Substitutions in a minibinder against an archaeal DUF1643 protein

The starting design was an 87-residue minibinder, an acidic leader followed by three helices, that could not be placed reliably on its target, a DUF1643 domain-containing protein from a Candidatus Bathyarchaeota archaeon. Every structure and effect reported here was computed rather than measured.

Target sequence: MIRVTADIVDSRCVWDGPNNIYRYTLIRIWDKTKPKIAFIGLNPSVADERQDDNTVRKCINIAKRDGYGQLVMLNAYAYRSTDPKGLTCQFDVVGRFNDRYIAEETKSADKVVVAWGNHATDDRHTTLLKVLDGQQLYCFAKNNNGKPKHPLYVSLKTPLVLYSQT

Starting design: DEDDEDDEDEDDEDGDERKAALRKKILKQMQKLRKILKRFKRQGNTKGMKNVWLLIIMAAFNAHDFYGVQPDDEQNEVLQDAFELMQ

Predicted complex (target, then binder):
Amino acid sequence: MIRVTADIVDSRCVWDGPNNIYRYTLIRIWDKTKPKIAFIGLNPSVADERQDDNTVRKCINIAKRDGYGQLVMLNAYAYRSTDPKGLTCQFDVVGRFNDRYIAEETKSADKVVVAWGNHATDDRHTTLLKVLDGQQLYCFAKNNNGKPKHPLYVSLKTPLVLYSQT
Amino acid sequence: DEDDEDDEDEDDEDGDERKAALRKKILKQMQKLRKILKRFKRQGNTKGMKNVWLLIIMAAFNAHDFYGVQPDDEQNEVLQDAFELMQ
Repeated sequence: MIRVTADIVDSRCVWDGPNNIYRYTLIRIWDKTKPKIAFIGLNPSVADERQDDNTVRKCINIAKRDGYGQLVMLNAYAYRSTDPKGLTCQFDVVGRFNDRYIAEETKSADKVVVAWGNHATDDRHTTLLKVLDGQQLYCFAKNNNGKPKHPLYVSLKTPLVLYSQT
Repeated sequence: DEDDEDDEDEDDEDGDERKAALRKKILKQMQKLRKILKRFKRQGNTKGMKNVWLLIIMAAFNAHDFYGVQPDDEQNEVLQDAFELMQ
């Protein structure tokens, strides 16, 4: 997997549940004097305090391209596991504090990028937009269904544009 | 271009076999999860359906994020089936 690069001076995550089954935030700082950008993706993968995944790496590179020094990675769903063991009707893939972290972290960010992709459900997409109400949102692109494109599927040259332009 | 070019050159045949084996393993996992998704739909278990659908998506995305392996046609069919079941 991809190790966190040497220029990262602060690297943090907020975890919840047994065996860190939820990740609410992933933070990377490489320049505290520069502004902060927040991305809201689909779900956490392997990235933690010491490792990146391809999504986090892409977001860091786009953030650097656009003059940011601090990244917050958030997700539509905070749940990390793909193991079908223990699935019950009470199981929550969003995470009990996820929307609170999304609201709080995006309020403190200098730019907010929506990027959860087509696989977020229609209900989750609508709920996320309500959580983000009153904020200026950016995206890479709108997919045909109106949902914002996920970072994994864009090039590093793709500019960020306003989302709520309909 | 700094995001794609590096690791595919002279050893593509061995890498392709390893990637094909990984795709098949992940496909089996996704197919098991799709069976569970269909069962939860028959039961009216909407919360269980949401959980399982996301596990199917995570299996495909983890392969891409960890190993650089993109979904093949069979995996994309499972993803599309799962998406349609969730509508």

The first mutant carried L55Y in binder helix 2, where the leucine had no assignable partners. When assessed, it was predicted to underperform the starting design, which remained the current lead. Its placement was also uncertain, so contacts could not explain the result.

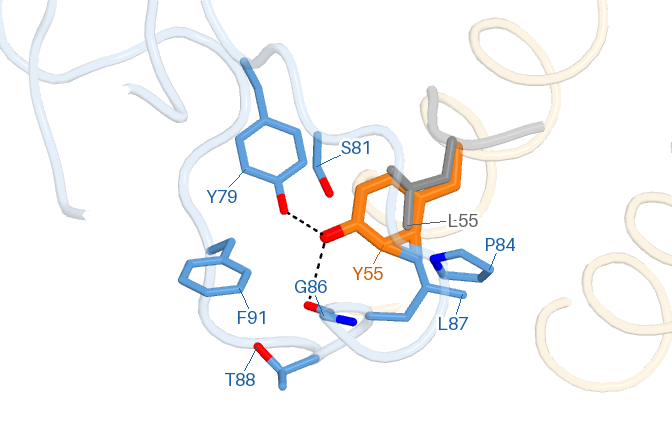
L55Y near target Y79, L87 and F91, with the old side chain in gray, the new one in orange and target residues in blue. Dashes in these pictures mark polar contacts in a single prediction; some don't hold up in repeat predictions, and the text doesn't count them.

The next mutant combined D4E in the leader with F83K in helix 3, neither site having defined contacts. The binder carrying them outperformed the current lead in predicted binding and replaced it. It now adopted a credible pose, although neither new residue touched the target consistently. Lysine may have suited an exposed site better than phenylalanine, but the substitutions were not separated.

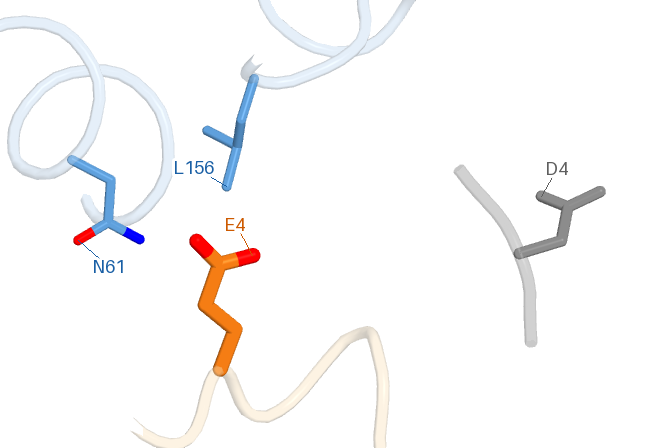
D4E near target N61 and L156, with the old binder overlaid on the new pose.

F40H in helix 1 was paired with N62M in helix 2. Binder F40 had rested on target C89, and N62 had grazed target N43, P44 and S45. Introduced together, they were neutral for predicted binding and were not kept. H40 had no lasting contact, while M62 brushed target P44, S45, R80 and T82, suggesting that neither original side chain contributed much at this stage.

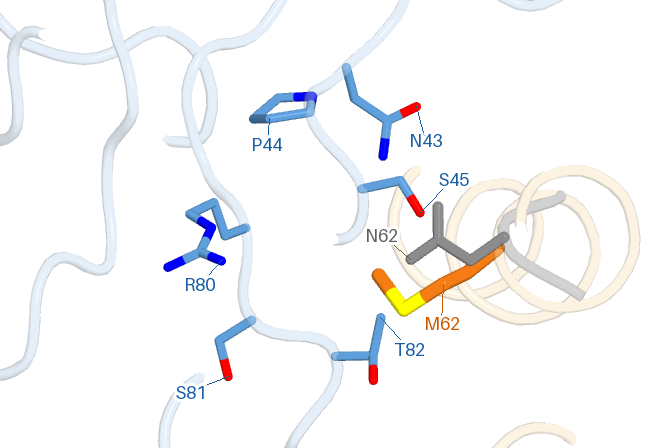
N62M beside target N43, P44, S45, R80 and T82.

G48M and L54I both altered helix 2, where G48 had no regular partner and L54 lay against target Y77 and T121. Relative to the current lead, the pair made a better predicted binder and was carried forward. The pose shifted: M48 met target F91, I54 sat against target Y77 and V93, and binder K50 reached target T121 and formed a salt bridge with D123. Binder M58 left target Y77, and binder F61 left target L42 and H150. The new hydrophobic packing and charge pairing probably outweighed these losses, though neither substitution could be credited alone.

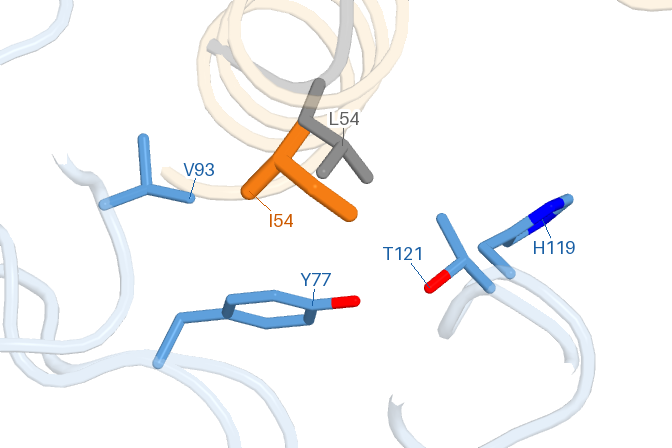
L54I among target Y77, V93, H119 and T121.

Further along helix 2, I57M and F61D replaced an isoleucine lying on target H119 and a phenylalanine skimming target H119 and Y153. The substitutions sharply reduced predicted affinity and were discarded. M57 still met H119, and D61 lightly touched target L42, H119 and Y153, but binder K50 lost its packing on target D123, and binder N51 its hydrogen bond to the target V93 backbone. A carboxylate in a partly nonpolar site was a plausible cause, although I57M may have contributed.

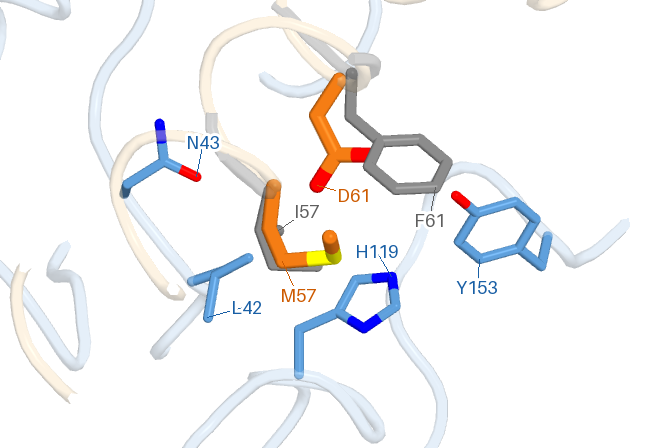
F61D and I57M with target L42, N43, H119 and Y153.

I54D changed only the binder isoleucine seated against target Y77 and V93. On assessment, the mutant was predicted to fall far short of the current lead and was dropped. No reliable pose remained, probably because this hydrophobic patch could not compensate for stripping water from a charged group.

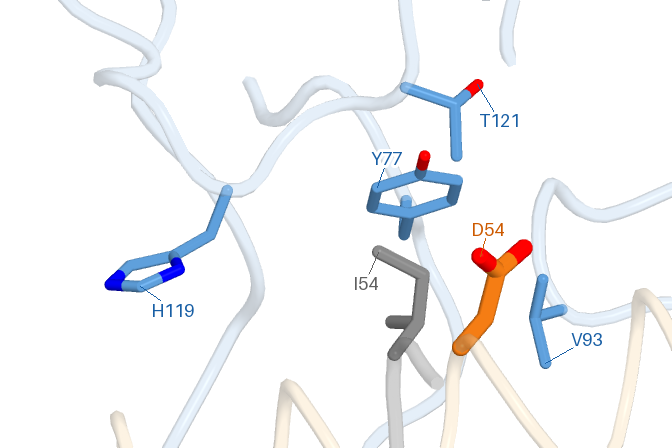
I54D with target Y77, V93, H119 and T121.

N51K and D65T lay toward opposite ends of helix 2. N51 had hydrogen-bonded to the backbone of target F91 and V93, while D65 had bonded to target N54 and T55 and touched S45, L152 and the like-charged D53. The binder carrying both trailed the current lead in predicted binding and was set aside. K51 held only F91, T65 lost the T55 bonds, and binder M48 and K50 lost packing, despite gains at binder I54, M58 and F61. Missing hydrogen bonds at either end could have accounted for the decline.

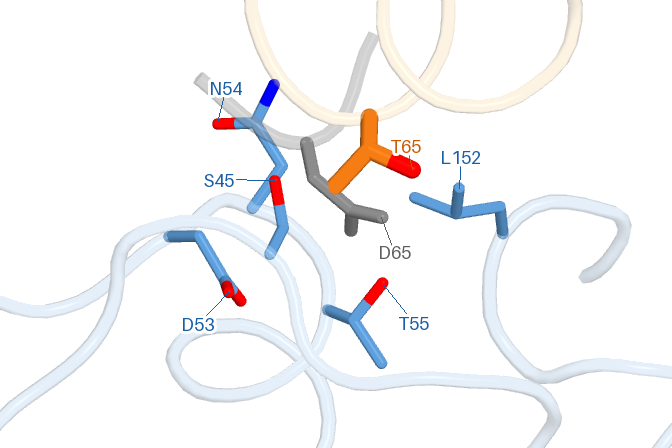
D65T beside target S45, D53, N54, T55 and L152.

N51L alone replaced the binder amide that bonded to the backbone of target F91 and V93. Introduced into the current lead, it was a setback for predicted binding and was not retained. Leucine touched both residues without hydrogen bonding, and binder K50 again lost packing on target T121 and D123. Because the two side chains are similar in size, the result pointed to the value of the amide itself.

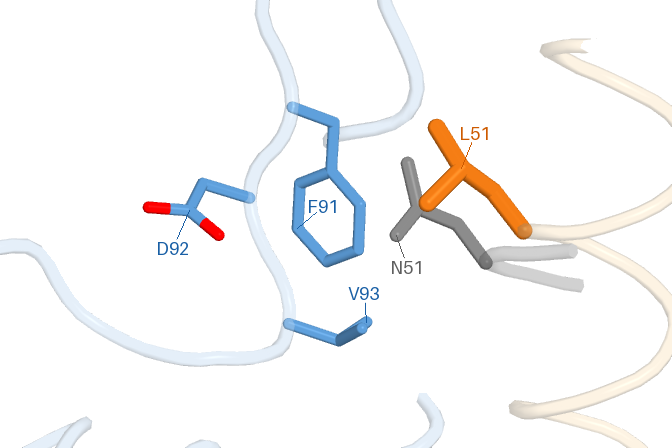
N51L against target F91, D92 and V93.

F61Y added a hydroxyl to the binder ring that skimmed target H119 and Y153. Relative to the current lead, it gave a better predicted binder and was adopted. Y61 touched the same residues just as lightly, while binder H64 gained packing on target Y153 and binder V52 left target L87. The benefit may have been indirect, with tyrosine adding polarity while keeping the ring that aspartate lacked.

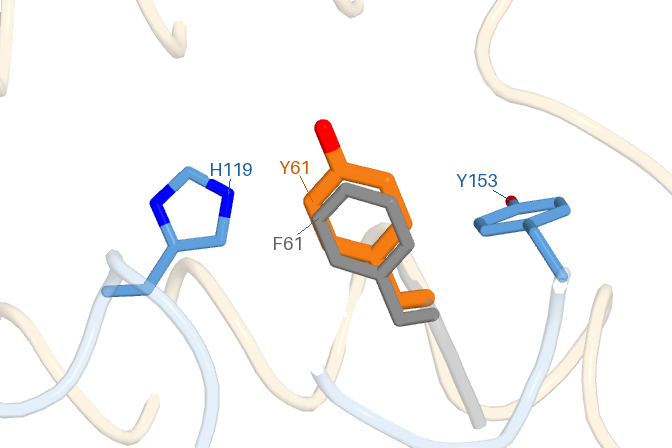
F61Y next to target H119 and Y153.

Q29R in helix 1 was combined with D65H. Q29 had hydrogen-bonded to target T82, and D65 to target N54 and T55. The substitutions were neutral with respect to predicted affinity, and the current lead stood. R29 kept the T82 bonds and extended over target D83 and P84. H65 retained a bond to N54 and touched target L152 but lost T55, and binder H64 left target Y153. A gain at one site may have offset a loss at the other.

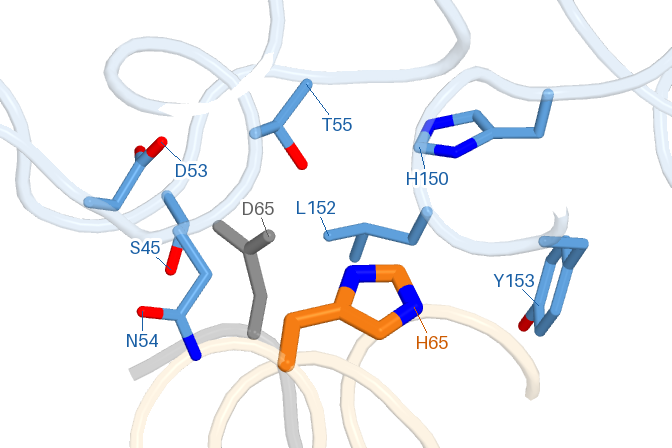
D65H among target D53, N54, T55, L152 and Y153.

Q29R then recurred with F66E in helix 2, replacing the glutamine bonded to target T82 and a phenylalanine resting on target V46. When assessed, this mutant was predicted to outperform the current lead and succeeded it. R29 again spanned target T82, D83 and P84, E66 still touched V46, and binder D65 gained a hydrogen bond to the target N54 backbone. Arginine's reach toward acidic D83, the added bond, or both may have helped.

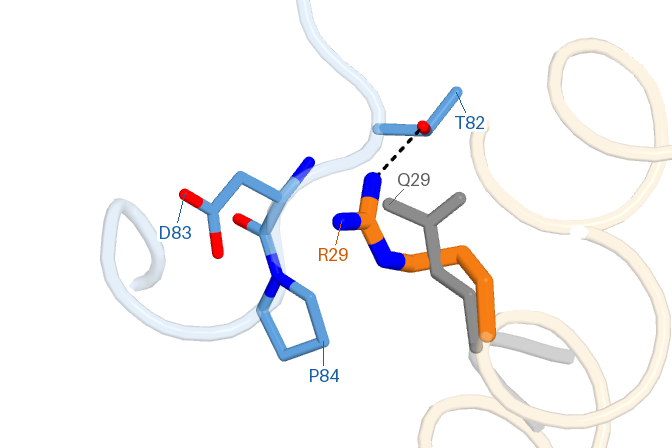
Q29R alongside target T82, D83 and P84.

K35A shortened a helix 1 lysine that had no persistent target contact. The binder carrying it matched the current lead in predicted binding and was not taken forward. Alanine likewise found no partner, consistent with a position outside the interface.

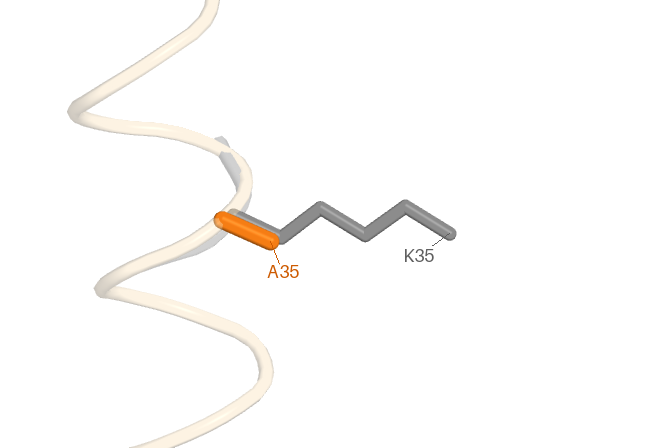
K35A, with no target residue close enough to be drawn.

H64Y in helix 2 came with E84K in helix 3. H64 had leaned on target L152 and Y153, whereas E84 had no stable partner. Introduced together, they left predicted binding about the same and were not kept. Y64 lost Y153 but retained L152 and its main-chain bond to target N54, K84 stayed unengaged, and binder D65 lost its newly gained bond. The lost contacts apparently mattered little.

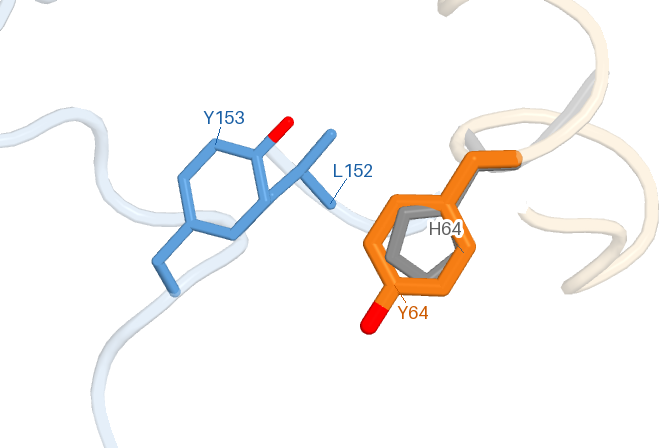
H64Y beside target L152 and Y153.

D3E and D6P altered leader residues that did not engage the target. Relative to the current lead, they made an equivalent predicted binder and were left behind. Neither new residue formed a lasting contact, as would be expected of a flexible tail.

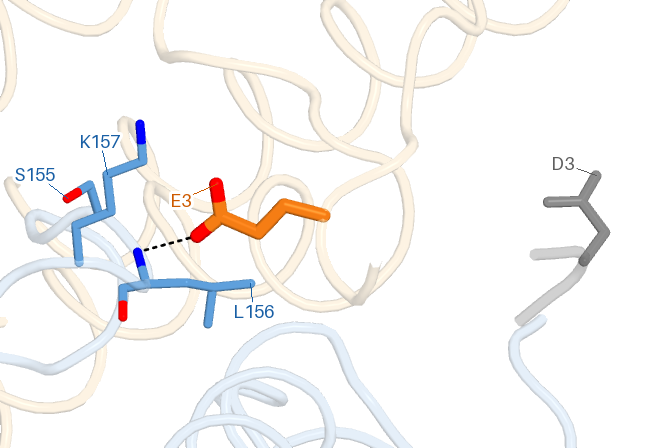
D3E near target S155, L156 and K157, with the old binder overlaid on the new pose.

N51Y and W53S replaced helix 2 side chains that hydrogen-bonded to the target backbone, N51 at F91 and V93 and W53 at H119. The substitutions greatly reduced predicted affinity and were rejected. Y51 lay across target F91, D92 and V93 without those bonds, S53 made no sustained contact, and binder K32 and K50 lost packing. New packing by binder I54 and Y61 seemingly could not make up for these losses.

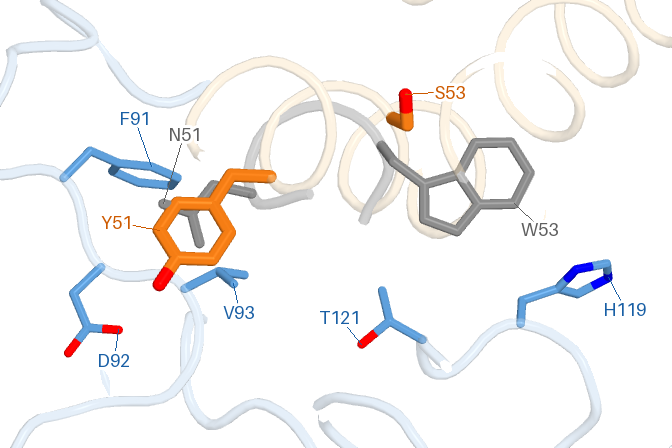
N51Y and W53S with target F91, D92, V93, H119 and T121.

L33K in helix 1 and A59Y in helix 2 changed residues resting on target P84 and T82, respectively. The binder carrying them underperformed the current lead in predicted binding and was not adopted. K33 formed a salt bridge with target D83 and touched L87, and Y59 hydrogen-bonded to target T82 and D83. However, binder R29 lost its hold on T82 and P84, suggesting that the new polar contacts displaced a better-fitting arrangement.

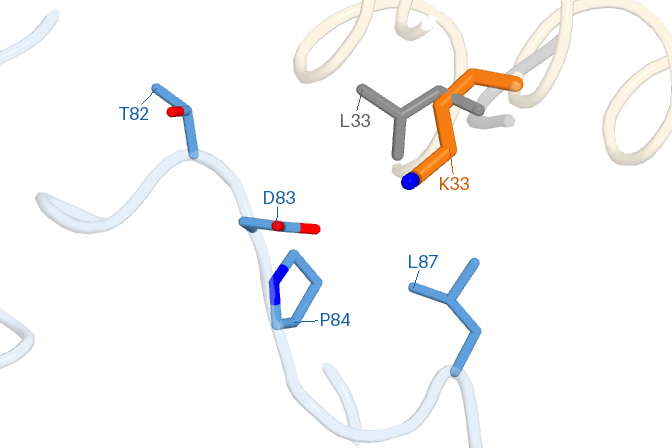
L33K near target T82, D83, P84 and L87.

The best design overall was therefore the Q29R and F66E mutant, which also carried D4E, F83K, G48M, L54I and F61Y. It had a confidently modelled interface and was predicted to bind far better than the starting design.

Final design: DEDEEDDEDEDDEDGDERKAALRKKILKRMQKLRKILKRFKRQGNTKMMKNVWILIIMAAYNAHDEYGVQPDDEQNEVLQDAKELMQ

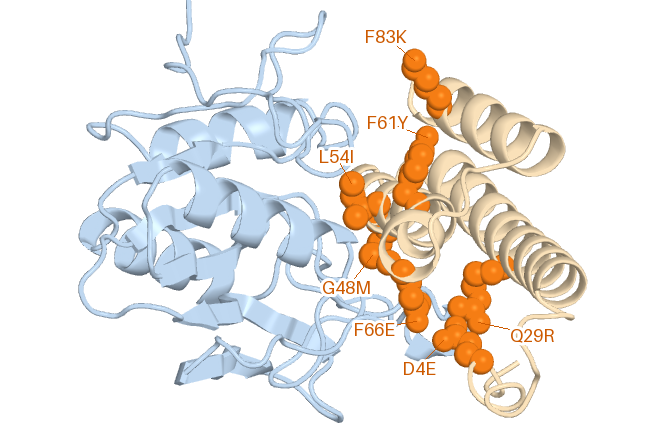
The final complex, with the target in pale blue, the binder in pale orange and side chains that differ from the start as orange spheres.

The predictions favored an interface carried by binder helix 2, with nonpolar M48 and I54 against target F91, Y77 and V93, and leucine rather than tyrosine at binder position 55, facing target Y79, L87 and F91. Single substitutions supported a backbone-bonding asparagine at binder position 51 and tyrosine at 61. Less directly supported were binder K50 pairing with target D123, W53 bonding to target H119, D65 bonding to target N54 and T55, and E66 beside target V46. From helix 1, long, basic R29 and nonpolar L33 covered the target loop around P84. The predictions most clearly disfavored aspartate at binder position 54 and loss of the amide at 51. Aspartate at binder position 61, serine at 53, lysine at 33 and tyrosine at 59 were also suspect, although each was seen only alongside another substitution.